Researcher: What is the target?

Modeller: A Lachnospiraceae CHC2 zinc finger, possibly one domain of a larger protein. Its site is mostly helical, with hydrophobic patches bordered by charges. Every structure and binding effect here is computed, not measured.

Researcher: The target sequence is MSVFDTVRENIPARKAFEHYGIRVNRNGMCSCPFHCDKHPSMKVDVRYYCFGCGEKGDAVDFVSKHFGLGLRDAAVKICEDFGLPCQSPGNMTYHPKAIPKALDDKLFQKTERYCFIVLSDYLHLLKRWKTEYAPVDETSKWHPYFVEALKEIDHVEYLLDTILYGNISDRAFLIADYGRKVILIERRLNELRSKN

The starting binder, an 83-residue minibinder, is MSLKEVIKKYLEDERDVEKLIDNVKNPKVKEKAEEELKKIKKAFKKVVKASSSGKMDFSTTKVRVKKLRAHLILLMATIEKNQ

Predicted structure:
């Protein structure tokens, strides 16, 4: 179960709003924390929607925006603050959802495993770059690897969570639309490994 | 994404695999890739026929076509590794 699914199943947006100091009245309305608002304009229950500015999402989206965190860091913060279990997808082994009944299901699972392995290797590299190439002081120019790690870690973790825990529609969409990028990522990983 | 758009992306991927196969130098790799592509094309035609005849709804059709795109992705990766 992904950290995102753990939050979704246990923490409705209203609970997160109240925990983090946003007053929600008896009708499930609050002042929007994301735009200037004289009157309550945001409906909050399992998800939130602001009728004033159109901002919407679940508890993870709220904490992400409210605290300026990436989506995964926001989900981890919620799990830590509410005492829920969470695990990194990069440390997990791909497990097929079920024994395939058809050839196209078998090949799809093989493709998912391929994408998972490549993206997991890329995540490990990005996490190493985030540590190894972090600027040494406030005036240091940021190394391109450090910048890439900051930009890509959350997205790669989202992709890995989708492969592990997503429904068939989301997994099929991911593999169909991101599979070419996975091939390019593998090529780059191989090029980096071949440098002595 | 609409069924029309999903099918369009499938056809783009199919054409890209054809171009990749044309450039394969190893004749055994090329022959095997052509056989696999032929199987994918046959499966795609069956999915389209089932959808157009009303035997398959659009949501299921989209998922099946996306799975065939995944098979094309695996074929691209396999060709690149063995080329």
């Amino acid at each position: 179960m992904s950290v995102f699914d753990t939050v979704r199943e246990n923490i409705p947006a209203r609970k997160a709003f109240e925990h983090y100091g946003i007053r929600v009245n008896r009708n499930g309305m609050c002042s929007c924390p994301f735009h200037c608002d004289k009157h309550p304009s945001m409906k909050v229950d399992v998800r939130y929607y602001c009728f004033g500015c159109g901002e919407k999402g679940d508890a993870v989206d709220f904490v992400s925006k409210h605290f300026g965190l990436g989506l995964r860091d926001a989900a981890v913060k919620i799990c830590e603050d509410f005492g829920l279990p969470c695990q990194s997808p990069g440390n997990m082994t791909y497990h097929p959802k079920a024994i395939p009944k058809a050839l196209d299901d078998k090949l799809f699972q093989k493709t998912e495993r391929y994408c998972f392995i490549v993206l997991s290797d890329y995540l490990h590299l990005l996490k190493r770059w985030k540590t190894e190439y972090a600027p040494v002081d406030e005036t240091s120019k940021w190394h391109p690897y450090f910048v890439e790690a900051l930009k890509e870690i959350d997205h790669v973790e989202y992709l890995l969570d989708t492969i592990l825990y997503g429904n068939i529609s989301d997994r099929a969409f991911l593999i169909a639309d991101y599979g070419r990028k996975v091939i390019l990522i593998e090529r780059r990983l191989n090029e980096l490994r071949s440098k002595n | 994404m609409s069924l029309k758009e999903v099918i369009k992306k499938y056809l783009e991927d199919e054409r890209d695999v054809e171009k990749l196969i044309d450039n394969v130098k190893n004749p055994k790799v090329k022959e095997k890739a052509e056989e696999e592509l032929k199987k994918i094309k046959k499966a795609f035609k069956k999915v389209v026929k089932a959808s157009s005849s009303g035997k398959m709804d659009f949501s299921t059709t989209k998922v099946r076509v996306k799975k065939l795109r995944a098979h094309l992705i695996l074929l691209m990766a396999t060709i690149e590794k063995n080329q």

Would Val63 to Ile with Ala77 to Leu, both in the binder's main contact helix, helix 3, outcompete this starting design?

Modeller: No, it is predicted to lose. Val63 rests on target Ser169, and Ala77 on target Tyr114 and Ile183. The variant has no reliable placement, perhaps because added bulk crowds a close fit.

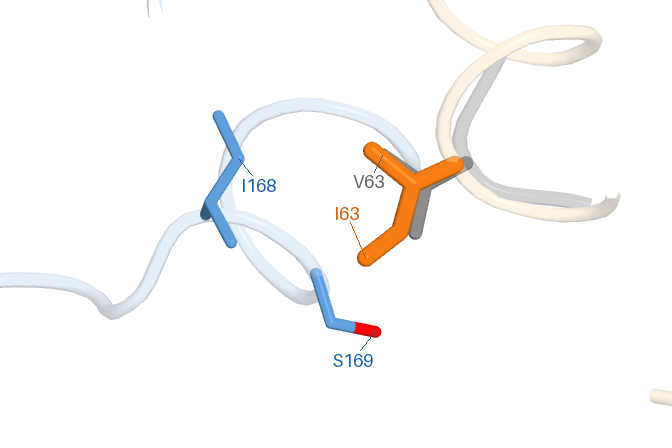
Val63 to Ile near target Ile168 and Ser169, with the old side chain gray, the new orange and target residues blue. Here and below, any dashes link polar atoms that lie close in one sampled model; the discussion ignores those that don't recur across predictions.

Researcher: Does Lys67 to Arg, in helix 3, weaken the interaction?

Modeller: Yes, the predicted interaction weakens sharply. Lys67 forms a salt bridge with target Asp105 and lies against Phe108 and Ile168. Arginine keeps the charge but leaves the pose uncertain; its broader tip may not fit.

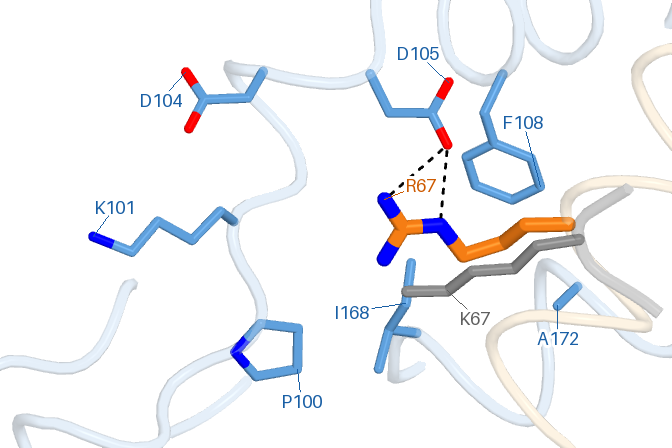
Lys67 to Arg near target Asp105, Phe108 and Ile168.

Researcher: Could Leu74 to Ala with Lys81 to Glu boost affinity?

Modeller: No, predicted binding falls steeply, with no dependable pose. In helix 3, Leu74 covers target Lys110 and Thr111, while Lys81 pairs with target Glu186. Lost packing, charge repulsion or both could be responsible.

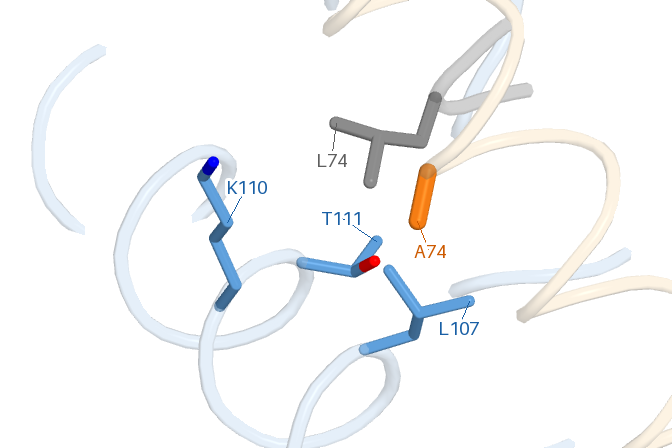
Leu74 to Ala near target Leu107, Lys110 and Thr111.

Researcher: With Asp16 to Glu and Glu80 to Arg, is the complex more or less stable?

Modeller: Much less stable, as modelled, and its arrangement becomes unclear. Asp16, in helix 1, pairs with target Arg180, and Glu80, in helix 3, with target Arg187. Placing arginine opposite arginine is the likelier culprit.

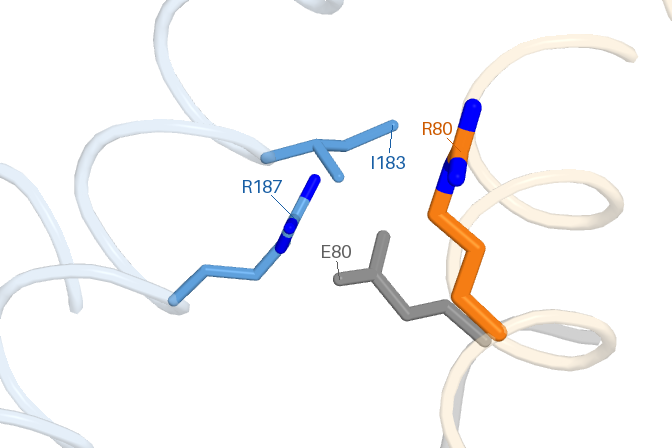
Glu80 to Arg near target Ile183 and Arg187.

Researcher: Suppose we have Arg64 to Glu and Ala70 to Asp. Is the binder poorer?

Modeller: Yes, far poorer in prediction, without a settled pose. In helix 3, Arg64 has no steady partner, but Ala70 nestles against target Phe108, Thr111 and Ile175. Burying a charge there is probably costly.

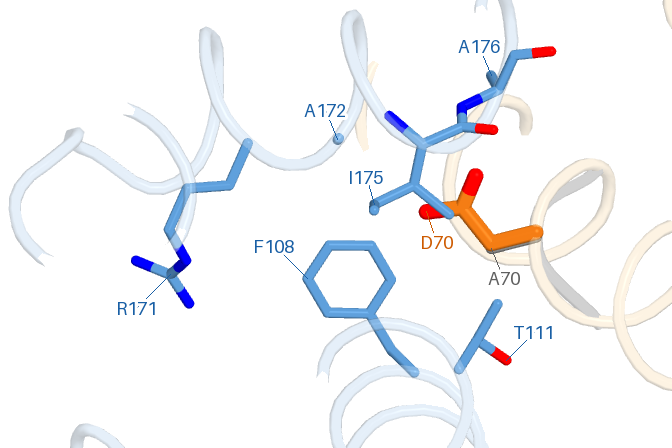
Ala70 to Asp, overlaid on the earlier pose, near target Phe108, Thr111 and Ile175.

Researcher: Would a design with Arg69 to Tyr, Met76 to Trp and Lys81 to Glu beat the current lead?

Modeller: No, it is expected to lose badly. Along helix 3, Arg69 bonds to target Ala176's backbone and Asp177, and Met76 lies on target Arg180 and Ile183. No clear pose survives; two rigid rings and an acid facing target Glu186 are all suspects.

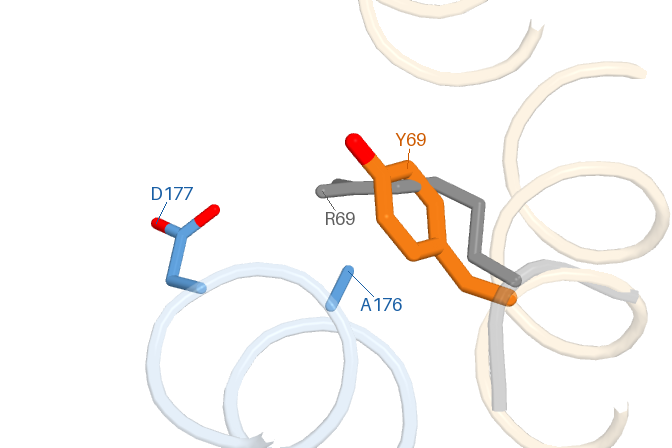
Arg69 to Tyr near target Ala176 and Asp177.

Researcher: Do Arg64 to Val, Ile73 to Thr and Glu80 to Arg together weaken the interaction?

Modeller: Yes, greatly, by prediction, and the docking becomes doubtful. Ile73, in helix 3, covers target Gly179, which smaller, polar threonine may do poorly. The charge opposite target Arg187 also flips again, so blame cannot be separated.

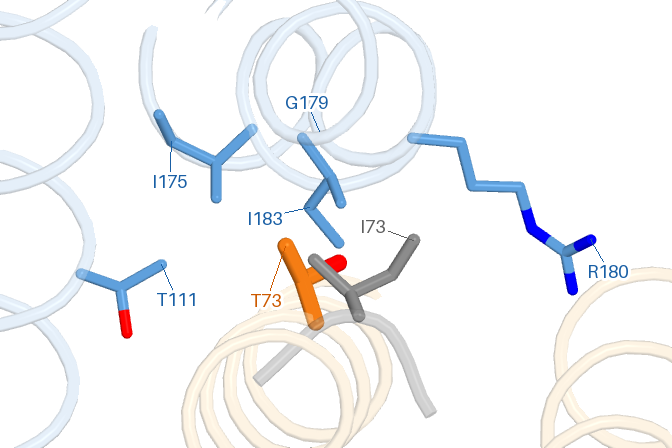
Ile73 to Thr near target Gly179 and Ile183.

Researcher: Could Ala77 to Tyr alone boost binding?

Modeller: No, it likely reduces binding severely, leaving no trustworthy pose. Alanine's methyl fits against target Tyr114 and Ile183. Together with the leucine design, this suggests little spare room.

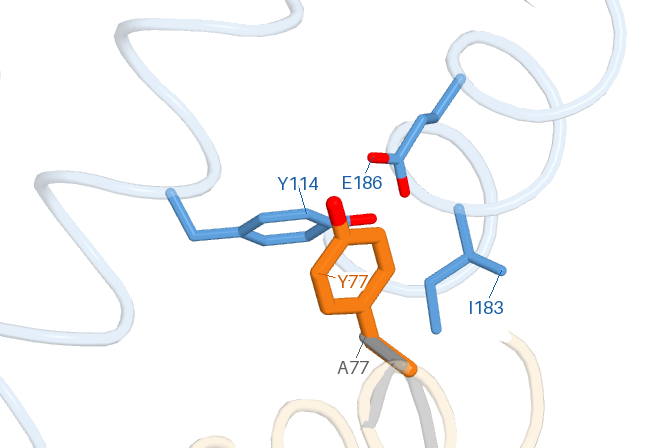
Ala77 to Tyr, overlaid on the earlier pose, near target Tyr114, Ile183 and Glu186.

Researcher: Is the complex more or less stable with Arg64 to Gln?

Modeller: About equally stable, as computed. Arginine has no consistent contact, while glutamine meets target Leu103 in a shifted pose. That brings no evident gain, so the starting design remains the current lead.

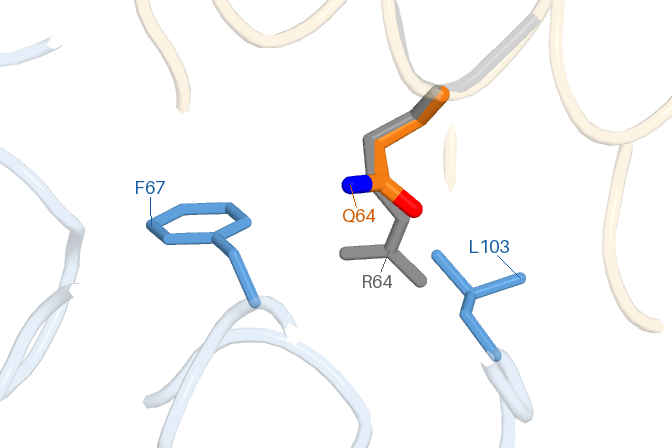
Arg64 to Gln near target Phe67 and Leu103, with the old binder overlaid on the new pose.

Researcher: Suppose Leu74 to His and Met76 to Leu are present. Is the binder poorer?

Modeller: Yes, it is predicted to be much poorer, with its placement unresolved. Polar histidine may cover target Lys110 and Thr111 less well, and branched leucine may lack methionine's flexibility against target Arg180 and Ile183.

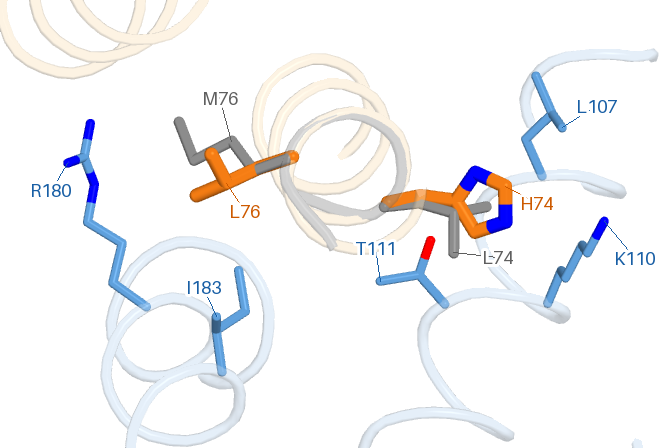
Leu74 to His and Met76 to Leu, overlaid on the earlier pose, near target Lys110, Thr111, Arg180 and Ile183.

Researcher: Would Ala43 to His with Ser52 to Glu, both in helix 2, outcompete the current lead?

Modeller: Yes, it is predicted to win. Neither original residue steadily touches the target. His43 now reaches target Leu103, plausibly widening the interface, while Glu52 finds no partner. Neither edit is isolated, and both enter the current lead.

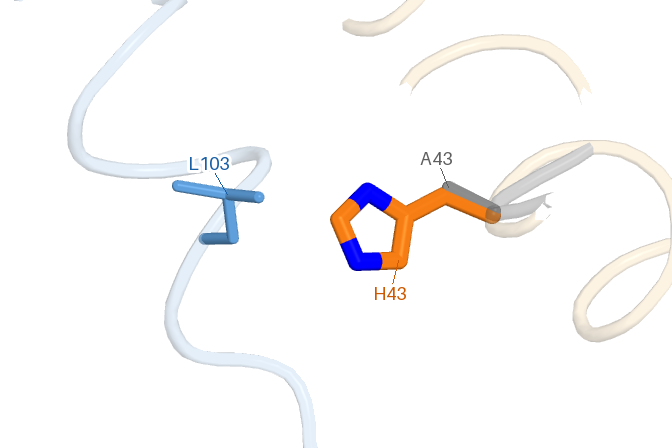
Ala43 to His near target Leu103, with the old binder overlaid on the new pose.

Researcher: Does combining Lys9 to Glu, Arg64 to Pro and Met76 to Arg weaken the interaction?

Modeller: Yes, the modelled interaction is far weaker and poorly defined. In the current lead, helix 1's Lys9 grazes target Asp177, and Arg64 now pairs with target Asp104. Proline removes that pairing and may distort helix 3, while Arg76 would face target Arg180.

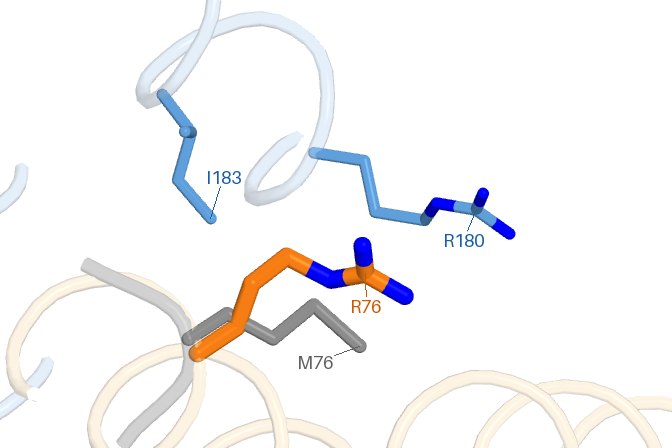
Met76 to Arg near target Arg180 and Ile183.

Researcher: Could Lys66 to Trp, in helix 3, boost affinity?

Modeller: Yes, predicted binding rises greatly. Both side chains contact target Ala172, Phe173 and Ala176, though the pose shifts. A broad aromatic ring probably covers this hydrophobic patch better than lysine does. Trp66 joins the current lead.

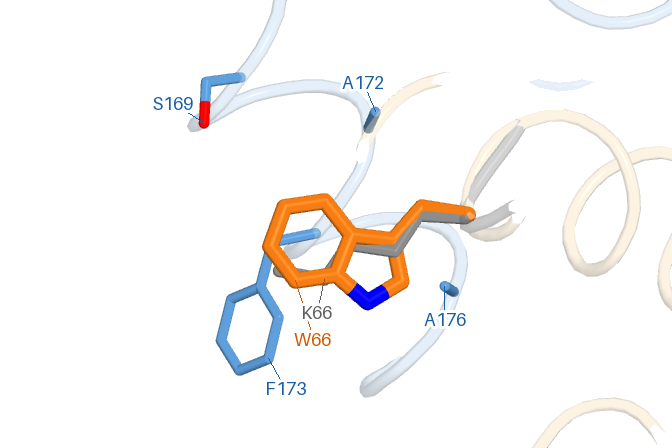
Lys66 to Trp near target Ala172, Phe173 and Ala176, with the old binder overlaid on the new pose.

Researcher: Is the complex more or less stable with His71 to Tyr, in helix 3?

Modeller: Predicted stability is about equal. Either ring leans on target Leu107, apparently equally well, so the current lead stays.

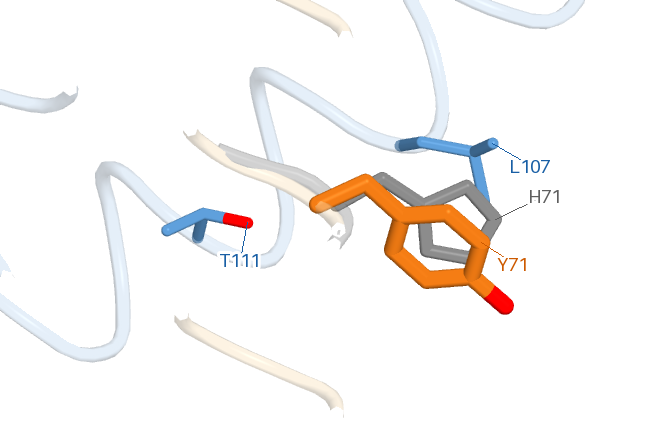
His71 to Tyr near target Leu107 and Thr111.

Researcher: Suppose we combine Val47 to Ile, Arg69 to Lys and His71 to Tyr. Is the binder poorer?

Modeller: No, it is predicted to be better, and all three edits are kept. Helix 2's Ile47 brushes target Asp104, where valine has no steady contact. Lys69 retains the hydrogen bond to target Ala176's backbone, and Tyr71 stays on target Leu107.

Binder His43, Arg64 and Leu68 gain contacts with target Asp104. These may outweigh the loss of binder Asp16's packing on target Arg180 and binder Ala70's backbone hydrogen bond to target Thr111. Tyrosine alone changes little, so the gain probably involves the other edits.

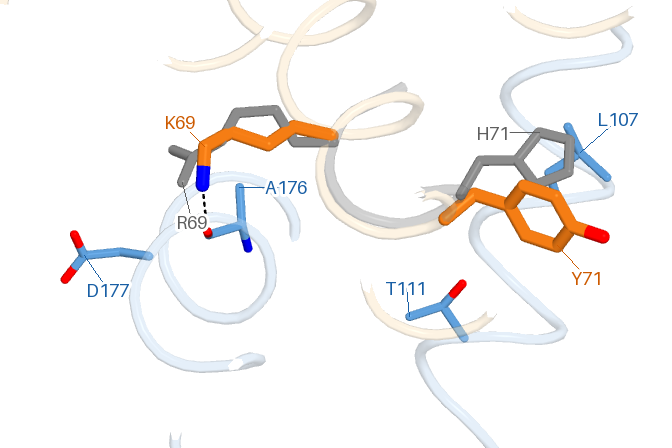
His71 to Tyr and Arg69 to Lys near target Leu107, Thr111, Ala176 and Asp177.

Researcher: Which design is best overall?

Modeller: That last one, predicted to bind far better than the start, with a confidently modelled interface: MSLKEVIKKYLEDERDVEKLIDNVKNPKVKEKAEEELKKIKKHFKKIVKASESGKMDFSTTKVRVWKLKAYLILLMATIEKNQ

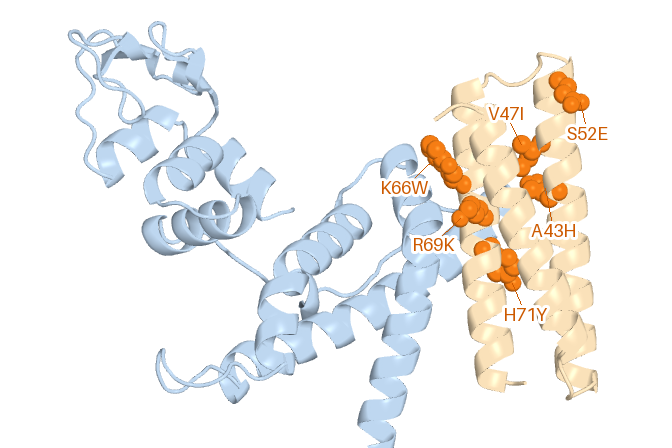
The final complex, target pale blue and binder pale orange, with side chains differing from the start as orange spheres.

Researcher: What does this target want from a binder?

Modeller: The predictions favor a close-fitting helix 3, with tryptophan at 66 on the hydrophobic patch, small residues at 70 and 77, and nonpolar side chains at 73, 74 and 76. They favor Lys67 by target Asp104 and Asp105, Lys81 opposite target Glu186, and acids at 13, 16 and 80 facing target Arg180 and Arg187. Reaching target Leu103 and Asp104 from helix 2 also appears useful.

They disfavor arginine at 67 and bulk at 77. Judging only from combined edits, they also argue against charge at 70, proline within helix 3 and reversed salt bridges.